Student: The target is a STAS/SEC14 domain-containing protein from Bacteroidota, and the binder is a nanobody.

Target sequence: MITIAENAQYSLKVDISKNRAFLKINGFWRNKEDIPGYLHDWDEAIHKLTKDFTLLTDATDMTIHPGDVRDVHSKAQEKIINAGVKKVAELHSKSVASMQLDGVSSESGMPKKNFNNKEEALKWLDA

Starting nanobody: QVQLQESGGGLVQPGGSLRLSCAASGFTFSNYFMYWVRQAPEKGLEWVSTITLSGGVTYYKESVKGRFTVSRDNAKNTLYLQMNSLKPEDAAQYYCATGEWFFFGFFPSYRGQGTQVTVSS

Backbone model:
């Protein structure tokens, strides 16, 4: 496990042997200045990964982010897609994950699924 | 104040072609993944296509793959859907949409009023 970044706003780690990235998003990000290295950190993580990598995103402590922060998230998602991600598991709080959003995600064509249990998310990423 | 306005629908014969346009305003268009969705009478919204920020990656519902082409012009804030080899099953109200991909997958929080595509002999 290699740590690319770890701070109050997020952590980004890579397991080269599994070809997997781990992102944890914490709390509220006020604007782009709260996360000045985030896109660069994704570039660094992607350099350590190969095509068909998997991603676990832990959003259990994440709140609603404002518009210019959402733009940064969209840019990161494009980098991840362009780098050839195979599966993305997003971990949400129990109440969020009980909503039936998986059909919406799979119907978007993007390789993403929502979970409220980390062990189940990891099993799905390993399959 | 997100605004999306679809156009280009109409009546075509099976095998015909149409090009849909979607004019966007009220947001930074190039920072949003864009989507085409459609709704036939008495059916729910059906996802058709997805395009990334730059247009470098596109996704299609299996039944339209090879017949439909999504594209975008970020300088003109416009999304397009080229529809070729149209079939009766493609008849629907077509909407361009955007939303929150990150939190709950595709979430069509914003869509226009749509444009009607009718396929009949």
């Amino acid at each position: 496990m290699i740590t690319i970044a770890e701070n109050a706003q997020y952590s980004l780690k890579v397991d080269i042997s599994k070809n997997r990235a781990f992102l944890k998003i914490n709390g509220f990000w006020r604007n782009k200045e709260d996360i000045p290295g985030y896109l660069h950190d994704w570039d660094e993580a992607i350099h350590k990964l190969t095509k068909d990598f998997t991603l676990l995103t832990d959003a259990t402590d994440m709140t609603i982010h404002p518009g210019d922060v959402r733009d940064v998230h969209s840019k990161a998602q494009e980098k991840i897609i362009n780098a050839g991600v195979k599966k993305v598991a997003e971990l949400h709080s129990k109440s969020v994950a009980s909503m039936q959003l998986d059909g919406v995600s799979s119907e978007s064509g993007m390789p993403k699924k929502n979970f409220n249990n980390k062990e189940e998310a990891l099993k799905w990423l390993d399959a | 104040q997100v605004q999306l306005q679809e156009s280009g629908g109409g009546l075509v014969q099976p095998g015909g072609s149409l090009r849909l346009s979607c004019a966007a305003s009220g947001f930074t268009f190039s920072n949003y993944f864009m989507y085409w969705v459609r709704q036939a009478p008495e059916k729910g919204l059906e996802w058709v296509s997805t395009i990334t920020l730059s247009g470098g990656v596109t996704y299609y519902k299996e039944s339209v793959k090879g017949r439909f082409t999504v594209s975008r012009d970020n300088a003109k804030n416009t999304l397009y859907l080229q529809m070729n080899s149209l079939k009766p099953e493609d008849a629907a109200q077509y909407y361009c949409a955007t939303g929150e991909w990150f939190f709950f997958g595709f979430f069509p929080s914003y869509r226009g009023q749509g444009t009607q595509v009718t396929v009949s002999s």

Where do they meet?

Tutor: At a site formed by target helices and neighbouring strands and loops. All structures and outcomes here are computed, not measured. Numbering is sequential along each chain, and replacements are made in the working design, the best nanobody so far.

Student: What happens with V to T at position 57 and F to H at position 104?

Tutor: Binder V57 rests against target I81, and F104 against target V96 and L101. The variant ranks worse, with no reliable pose. Both replacements make hydrophobic contacts more polar, so either could be responsible.

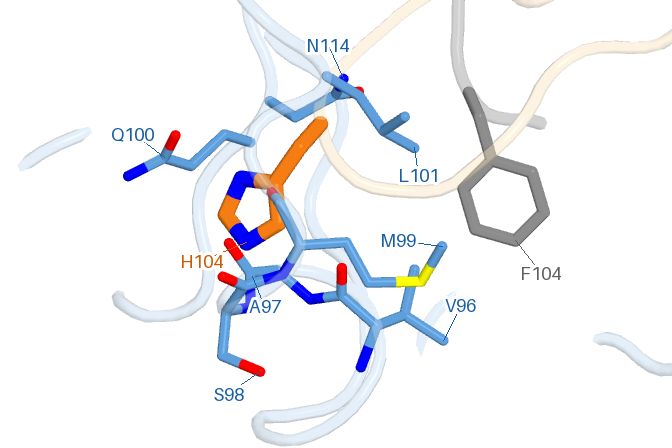
F to H at position 104, with the old side chain gray, the new one orange, and target residues including V96 and L101 blue. These views use one predicted model apiece and draw its polar contacts as dashes; the description keeps to bonds found in a majority of the models.

Student: And Y to F at position 32 with T to V at position 50?

Tutor: Binder Y32 grazes target R70 and D71, while T50 hydrogen-bonds to the backbone of target S108. Predicted binding is reduced, and the placement is uncertain. Both replacements remove a hydroxyl, and losing that bond may matter.

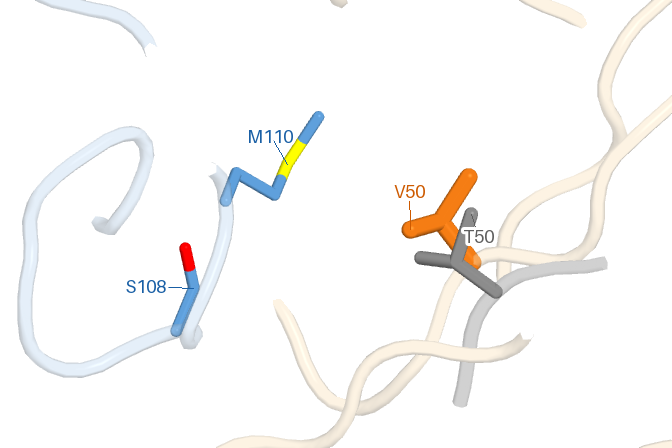
T to V at position 50, beside target S108 and M110.

Student: What about W to L at position 101, F to W at 102 and F to K at 103?

Tutor: These CDR3 aromatics together contact target T57, M62, Q77, M110 and K112. The modelled interface deteriorates, leaving no trustworthy pose. Altered shapes or an added charge could disrupt the packing.

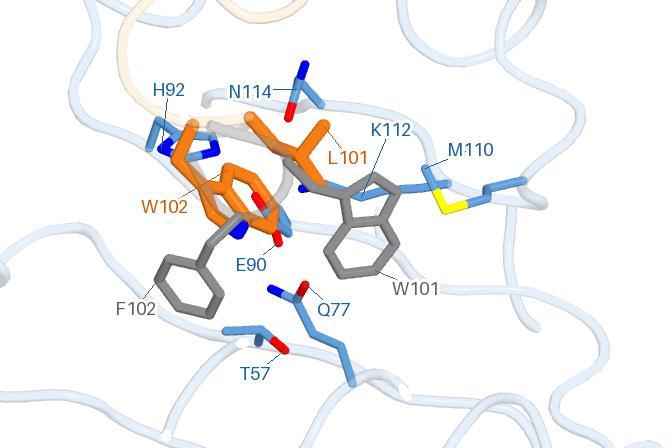
W to L at position 101 and F to W at 102, near target T57, Q77 and K112.

Student: V to M at position 57 and F to Y at 107?

Tutor: Binder V57 touches target I81, and F107 brushes target L101 and V104. This ranks worse. Without a dependable pose, contacts cannot say why.

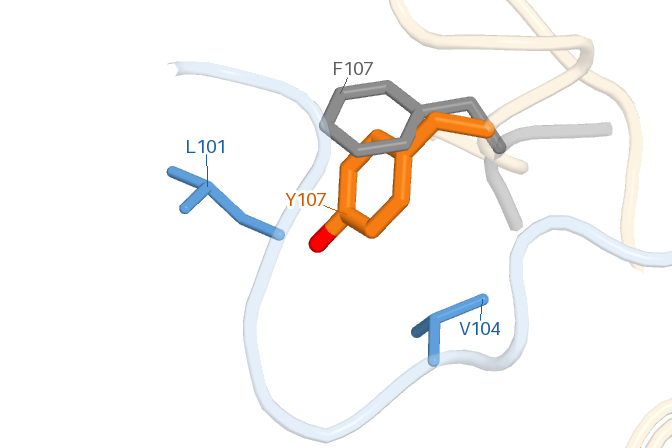
F to Y at position 107, with target L101 and V104.

Student: How about N to K at position 31 and F to T at 106?

Tutor: Binder N31 hydrogen-bonds to target D71 and S74, and F106 lies against target V104. Predicted binding is reduced. Lysine might seem suited to the aspartate, but no convincing pose supports that pairing.

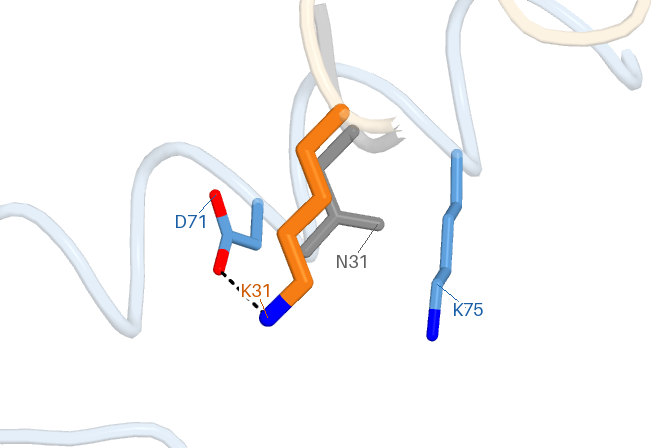
N to K at position 31, near target D71 and K75.

Student: G to I at position 56 and S to D at 109?

Tutor: Neither original residue steadily touches the target. Predicted binding is essentially unchanged, so the start remains the working design. The new residues also lack steady contacts, which may explain the tolerance, though binder F104 gains target I64.

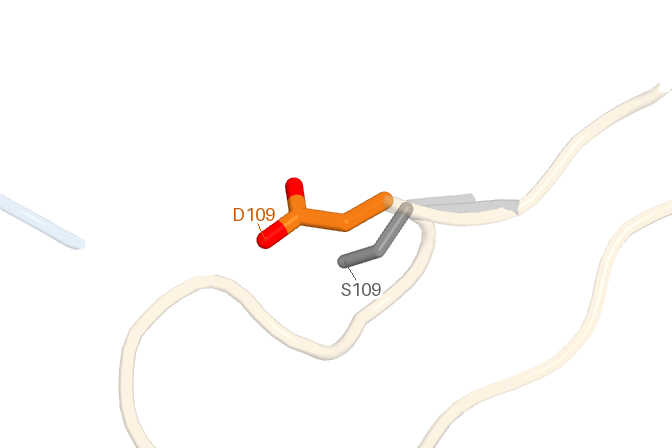
S to D at position 109, with no target residue close enough to draw.

Student: What of L to R at position 53 and F to W at 104?

Tutor: Binder L53 lies along target S74, K75 and E78, while F104 meets target V96 and L101. The variant ranks worse and cannot be placed reliably. Either larger side chain might be hard to accommodate.

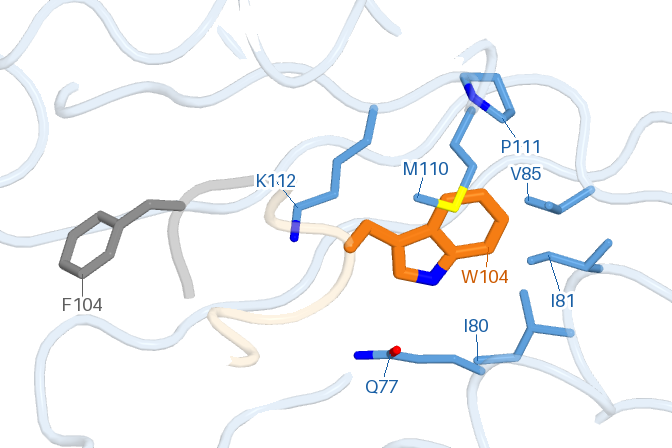
F to W at position 104, overlaid on the earlier pose near target Q77, I81 and M110.

Student: L to P at position 53, E to L at 100 and S to D at 109?

Tutor: Binder L53 has those helix contacts and a backbone hydrogen bond to target E78. Binder E100 forms a salt bridge with target R70, and S109 has no steady partner. The modelled interface improves greatly, making this the working design.

The pose shifts: binder P53 touches target E78, L100 spans target R70, H73 and S74, and W101 gains target V85 and a backbone bond to target Q77. Leucine may suit this helix face better than a charge does, but its effect is not isolated.

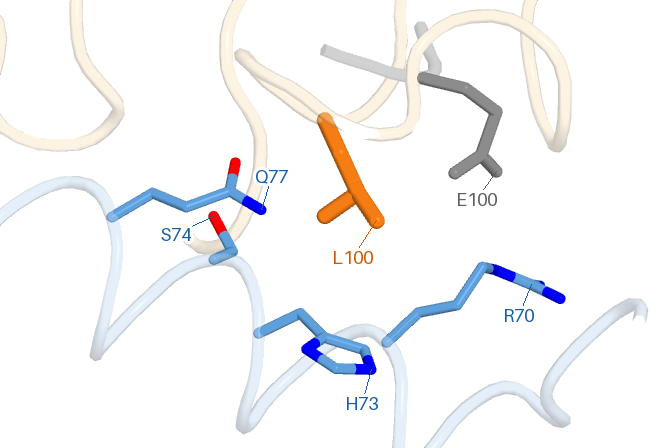
E to L at position 100, beside target R70, H73, S74 and Q77.

Student: And Y to W at position 59 with F to L at 106?

Tutor: Binder Y59 now contacts target M110 and P111, and F106 contacts target M62 and T63. Predicted binding is improved, and both replacements carry forward. Binder W59 adds target I81, while L106 meets target M62 and H92. The larger ring plausibly covers the hydrophobic patch better, although either replacement could help.

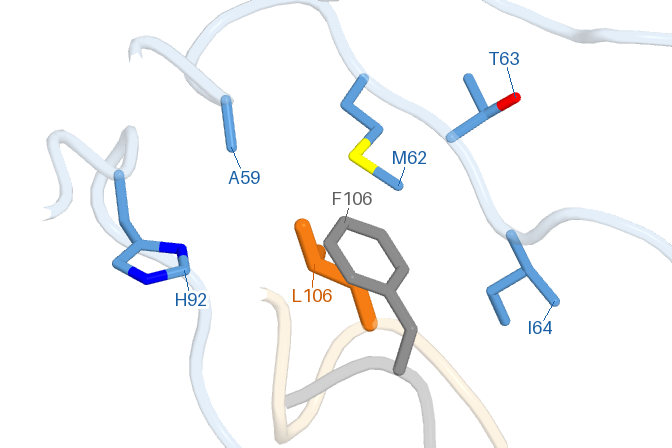
F to L at position 106, near target M62, T63 and H92.

Student: G to I at position 56, T to S at 58 and F to R at 107?

Tutor: Of these, only binder F107 has steady contacts, with target M62, H65, R70 and H73. The modelled interface deteriorates. None of the new residues holds a contact, so lost aromatic packing may contribute.

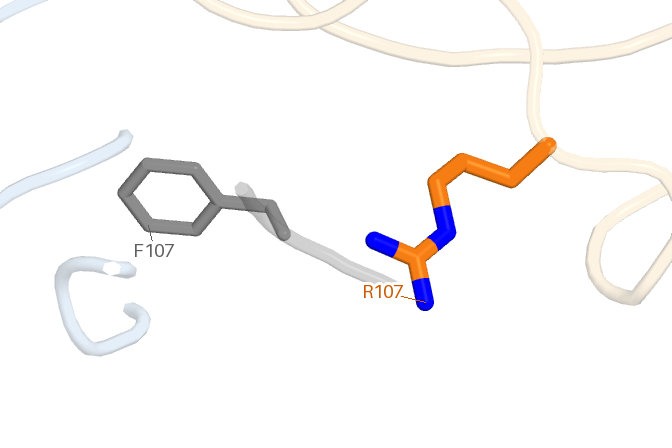
F to R at position 107, with no target residue within drawing range.

Student: What about just T to S at position 58 and F to R at 107?

Tutor: Again binder T58 has no steady partner, and F107 covers that same patch. Predicted binding is about unchanged, and the working design stays. Binder R107 touches target R70 despite their like charges. The ring thus seems dispensable, and the comparison suggests isoleucine at binder position 56 is a cost here, though tolerated earlier.

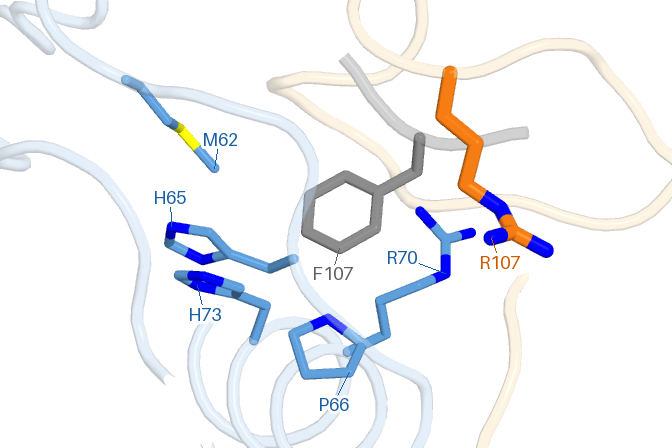
F to R at position 107, with target M62, H65, R70 and H73.

Student: T to K at position 52, L to E at 100 and F to V at 102?

Tutor: Binder T52 hydrogen-bonds to target E78, L100 lines the helix, and F102 nestles among target L55, T57, I80 and V88. This ranks far worse, with no credible pose. A lost hydrogen bond, added charges or an underfilled pocket could each contribute.

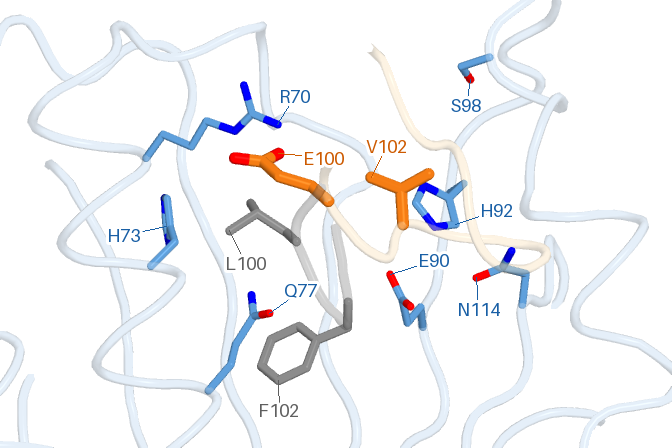
L to E at position 100 and F to V at 102, near target R70, H73, Q77 and E90.

Student: How about F to R at position 107 with P to L at 108?

Tutor: Binder F107 contacts target M62, H65, R70 and H73, and the backbone of binder P108 bonds to target R70. The variant ranks better and becomes the working design. Binder R107 sits near the like-charged target R70, L108 has no steady contact, and F104 gains target M62. These contacts hardly explain the gain; removing proline might let the loop settle differently.

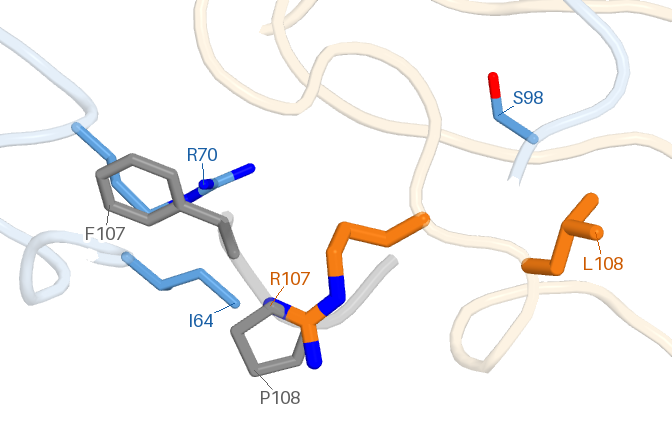
F to R at position 107 and P to L at 108, with target I64, R70 and S98.

Student: W to Y at position 59 and R to H at 107?

Tutor: Binder W59 covers target I81, G109, M110 and P111, while R107 neighbours target R70. Predicted binding is reduced. Histidine touches that arginine, but tyrosine keeps only target M110 and P111. This fits a preference for tryptophan without isolating it.

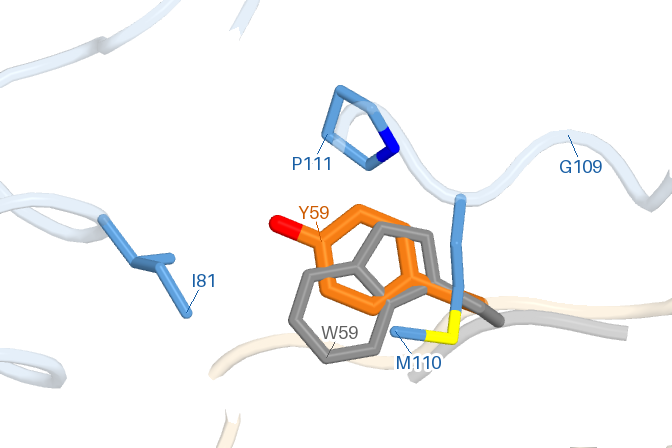
W to Y at position 59, beside target I81, G109, M110 and P111.

Student: N to Y at position 31, F to Y at 33 and F to W at 103?

Tutor: Binder N31 bonds through its backbone to target S74, and F33 touches target Q77 and I81. Binder F103 sits among target L23, I25, T57, A59, M62 and H73. The modelled interface deteriorates sharply, and no reliable pose emerges. Tryptophan may overfill that pocket, though the tyrosines could also interfere.

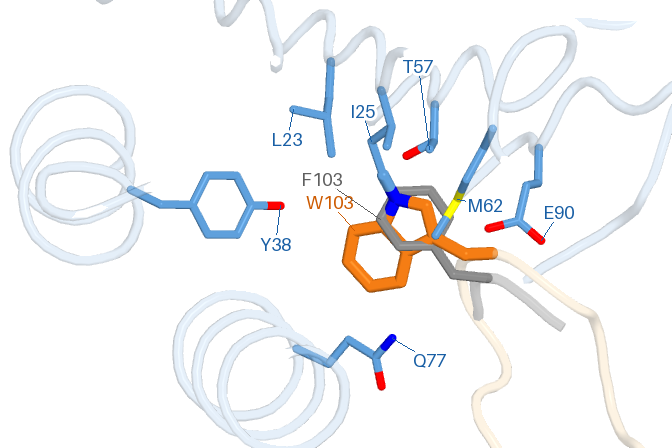
F to W at position 103, among target L23, I25, T57 and M62.

Student: And L to D at position 100 with F to H at 103?

Tutor: Binder L100 rests on target R70, H73 and S74, and F103 occupies that pocket. Predicted binding is greatly reduced. Binder D100 hydrogen-bonds to target Q77, while H103 touches only target M62, H65 and H73. These polar residues probably fail to replace the hydrophobic packing.

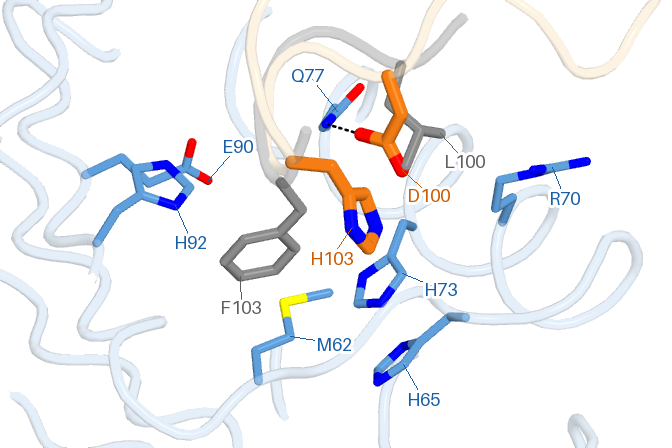
L to D at position 100 and F to H at 103, near target M62, H73 and Q77.

Student: F to L at position 102 and L to D at 106?

Tutor: Binder F102 contacts target L55, T57, Q77, I80 and V88, while L106 now has no steady partner. The variant ranks far worse. Binder D106 gains a salt bridge with target K112 and a hydrogen bond to target N114. However, binder L102 misses target L55, T57 and I80, and W101 loses its backbone bond to target K112. The losses apparently outweigh the new polar contacts.

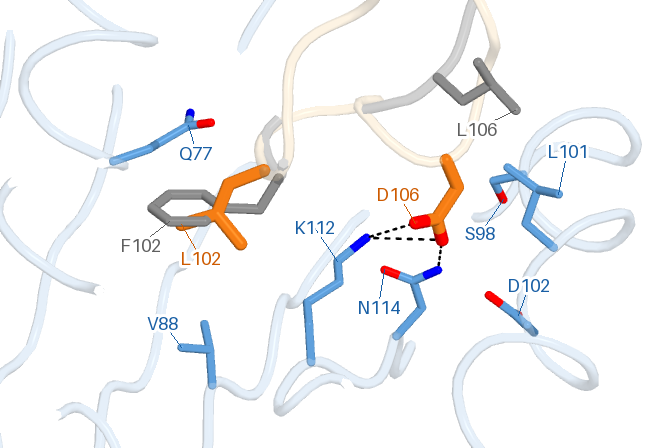
F to L at position 102 and L to D at 106, with target Q77, V88, K112 and N114.

Student: Which design is best overall?

Tutor: The working design carrying P53, W59, L100, L106, R107, L108 and D109. It ranks far better than the start, with a confidently predicted interface.

Final nanobody: QVQLQESGGGLVQPGGSLRLSCAASGFTFSNYFMYWVRQAPEKGLEWVSTITPSGGVTWYKESVKGRFTVSRDNAKNTLYLQMNSLKPEDAAQYYCATGLWFFFGLRLDYRGQGTQVTVSS

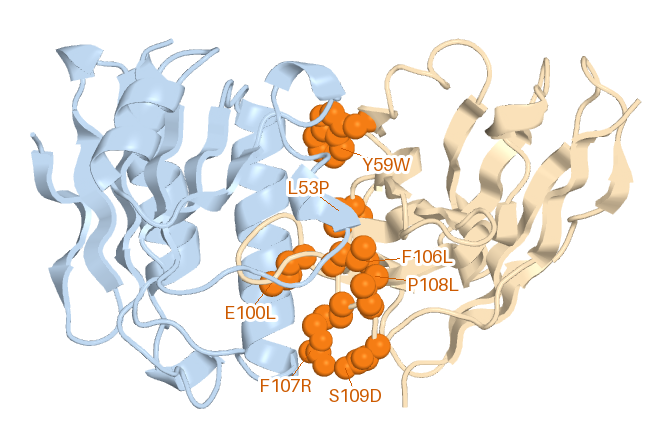
The final complex, with the target pale blue, the binder pale orange and side chains differing from the start as orange spheres.

Student: What does this target want from a binder?

Tutor: The predictions favor a hydrophobic CDR3 core. Binder L100 lies along the helix, W101 covers target I81, V85 and M110, F102 reaches target L55 and I80, and F103 reaches target L23 and I25. The backbones of those aromatics hydrogen-bond to target Q77, E90 and K112. In CDR2, they favor small hydroxyl residues at binder positions 52 and 54 bonding to target E78, proline between them, and a broad ring at 59 over target I81, M110 and P111.

They disfavor variants that put an acid at binder position 100, resize the phenylalanines at 102 and 103, or make 103 polar, even when new polar contacts appear. Because the replacements come in groups, these preferences for single positions remain inferences.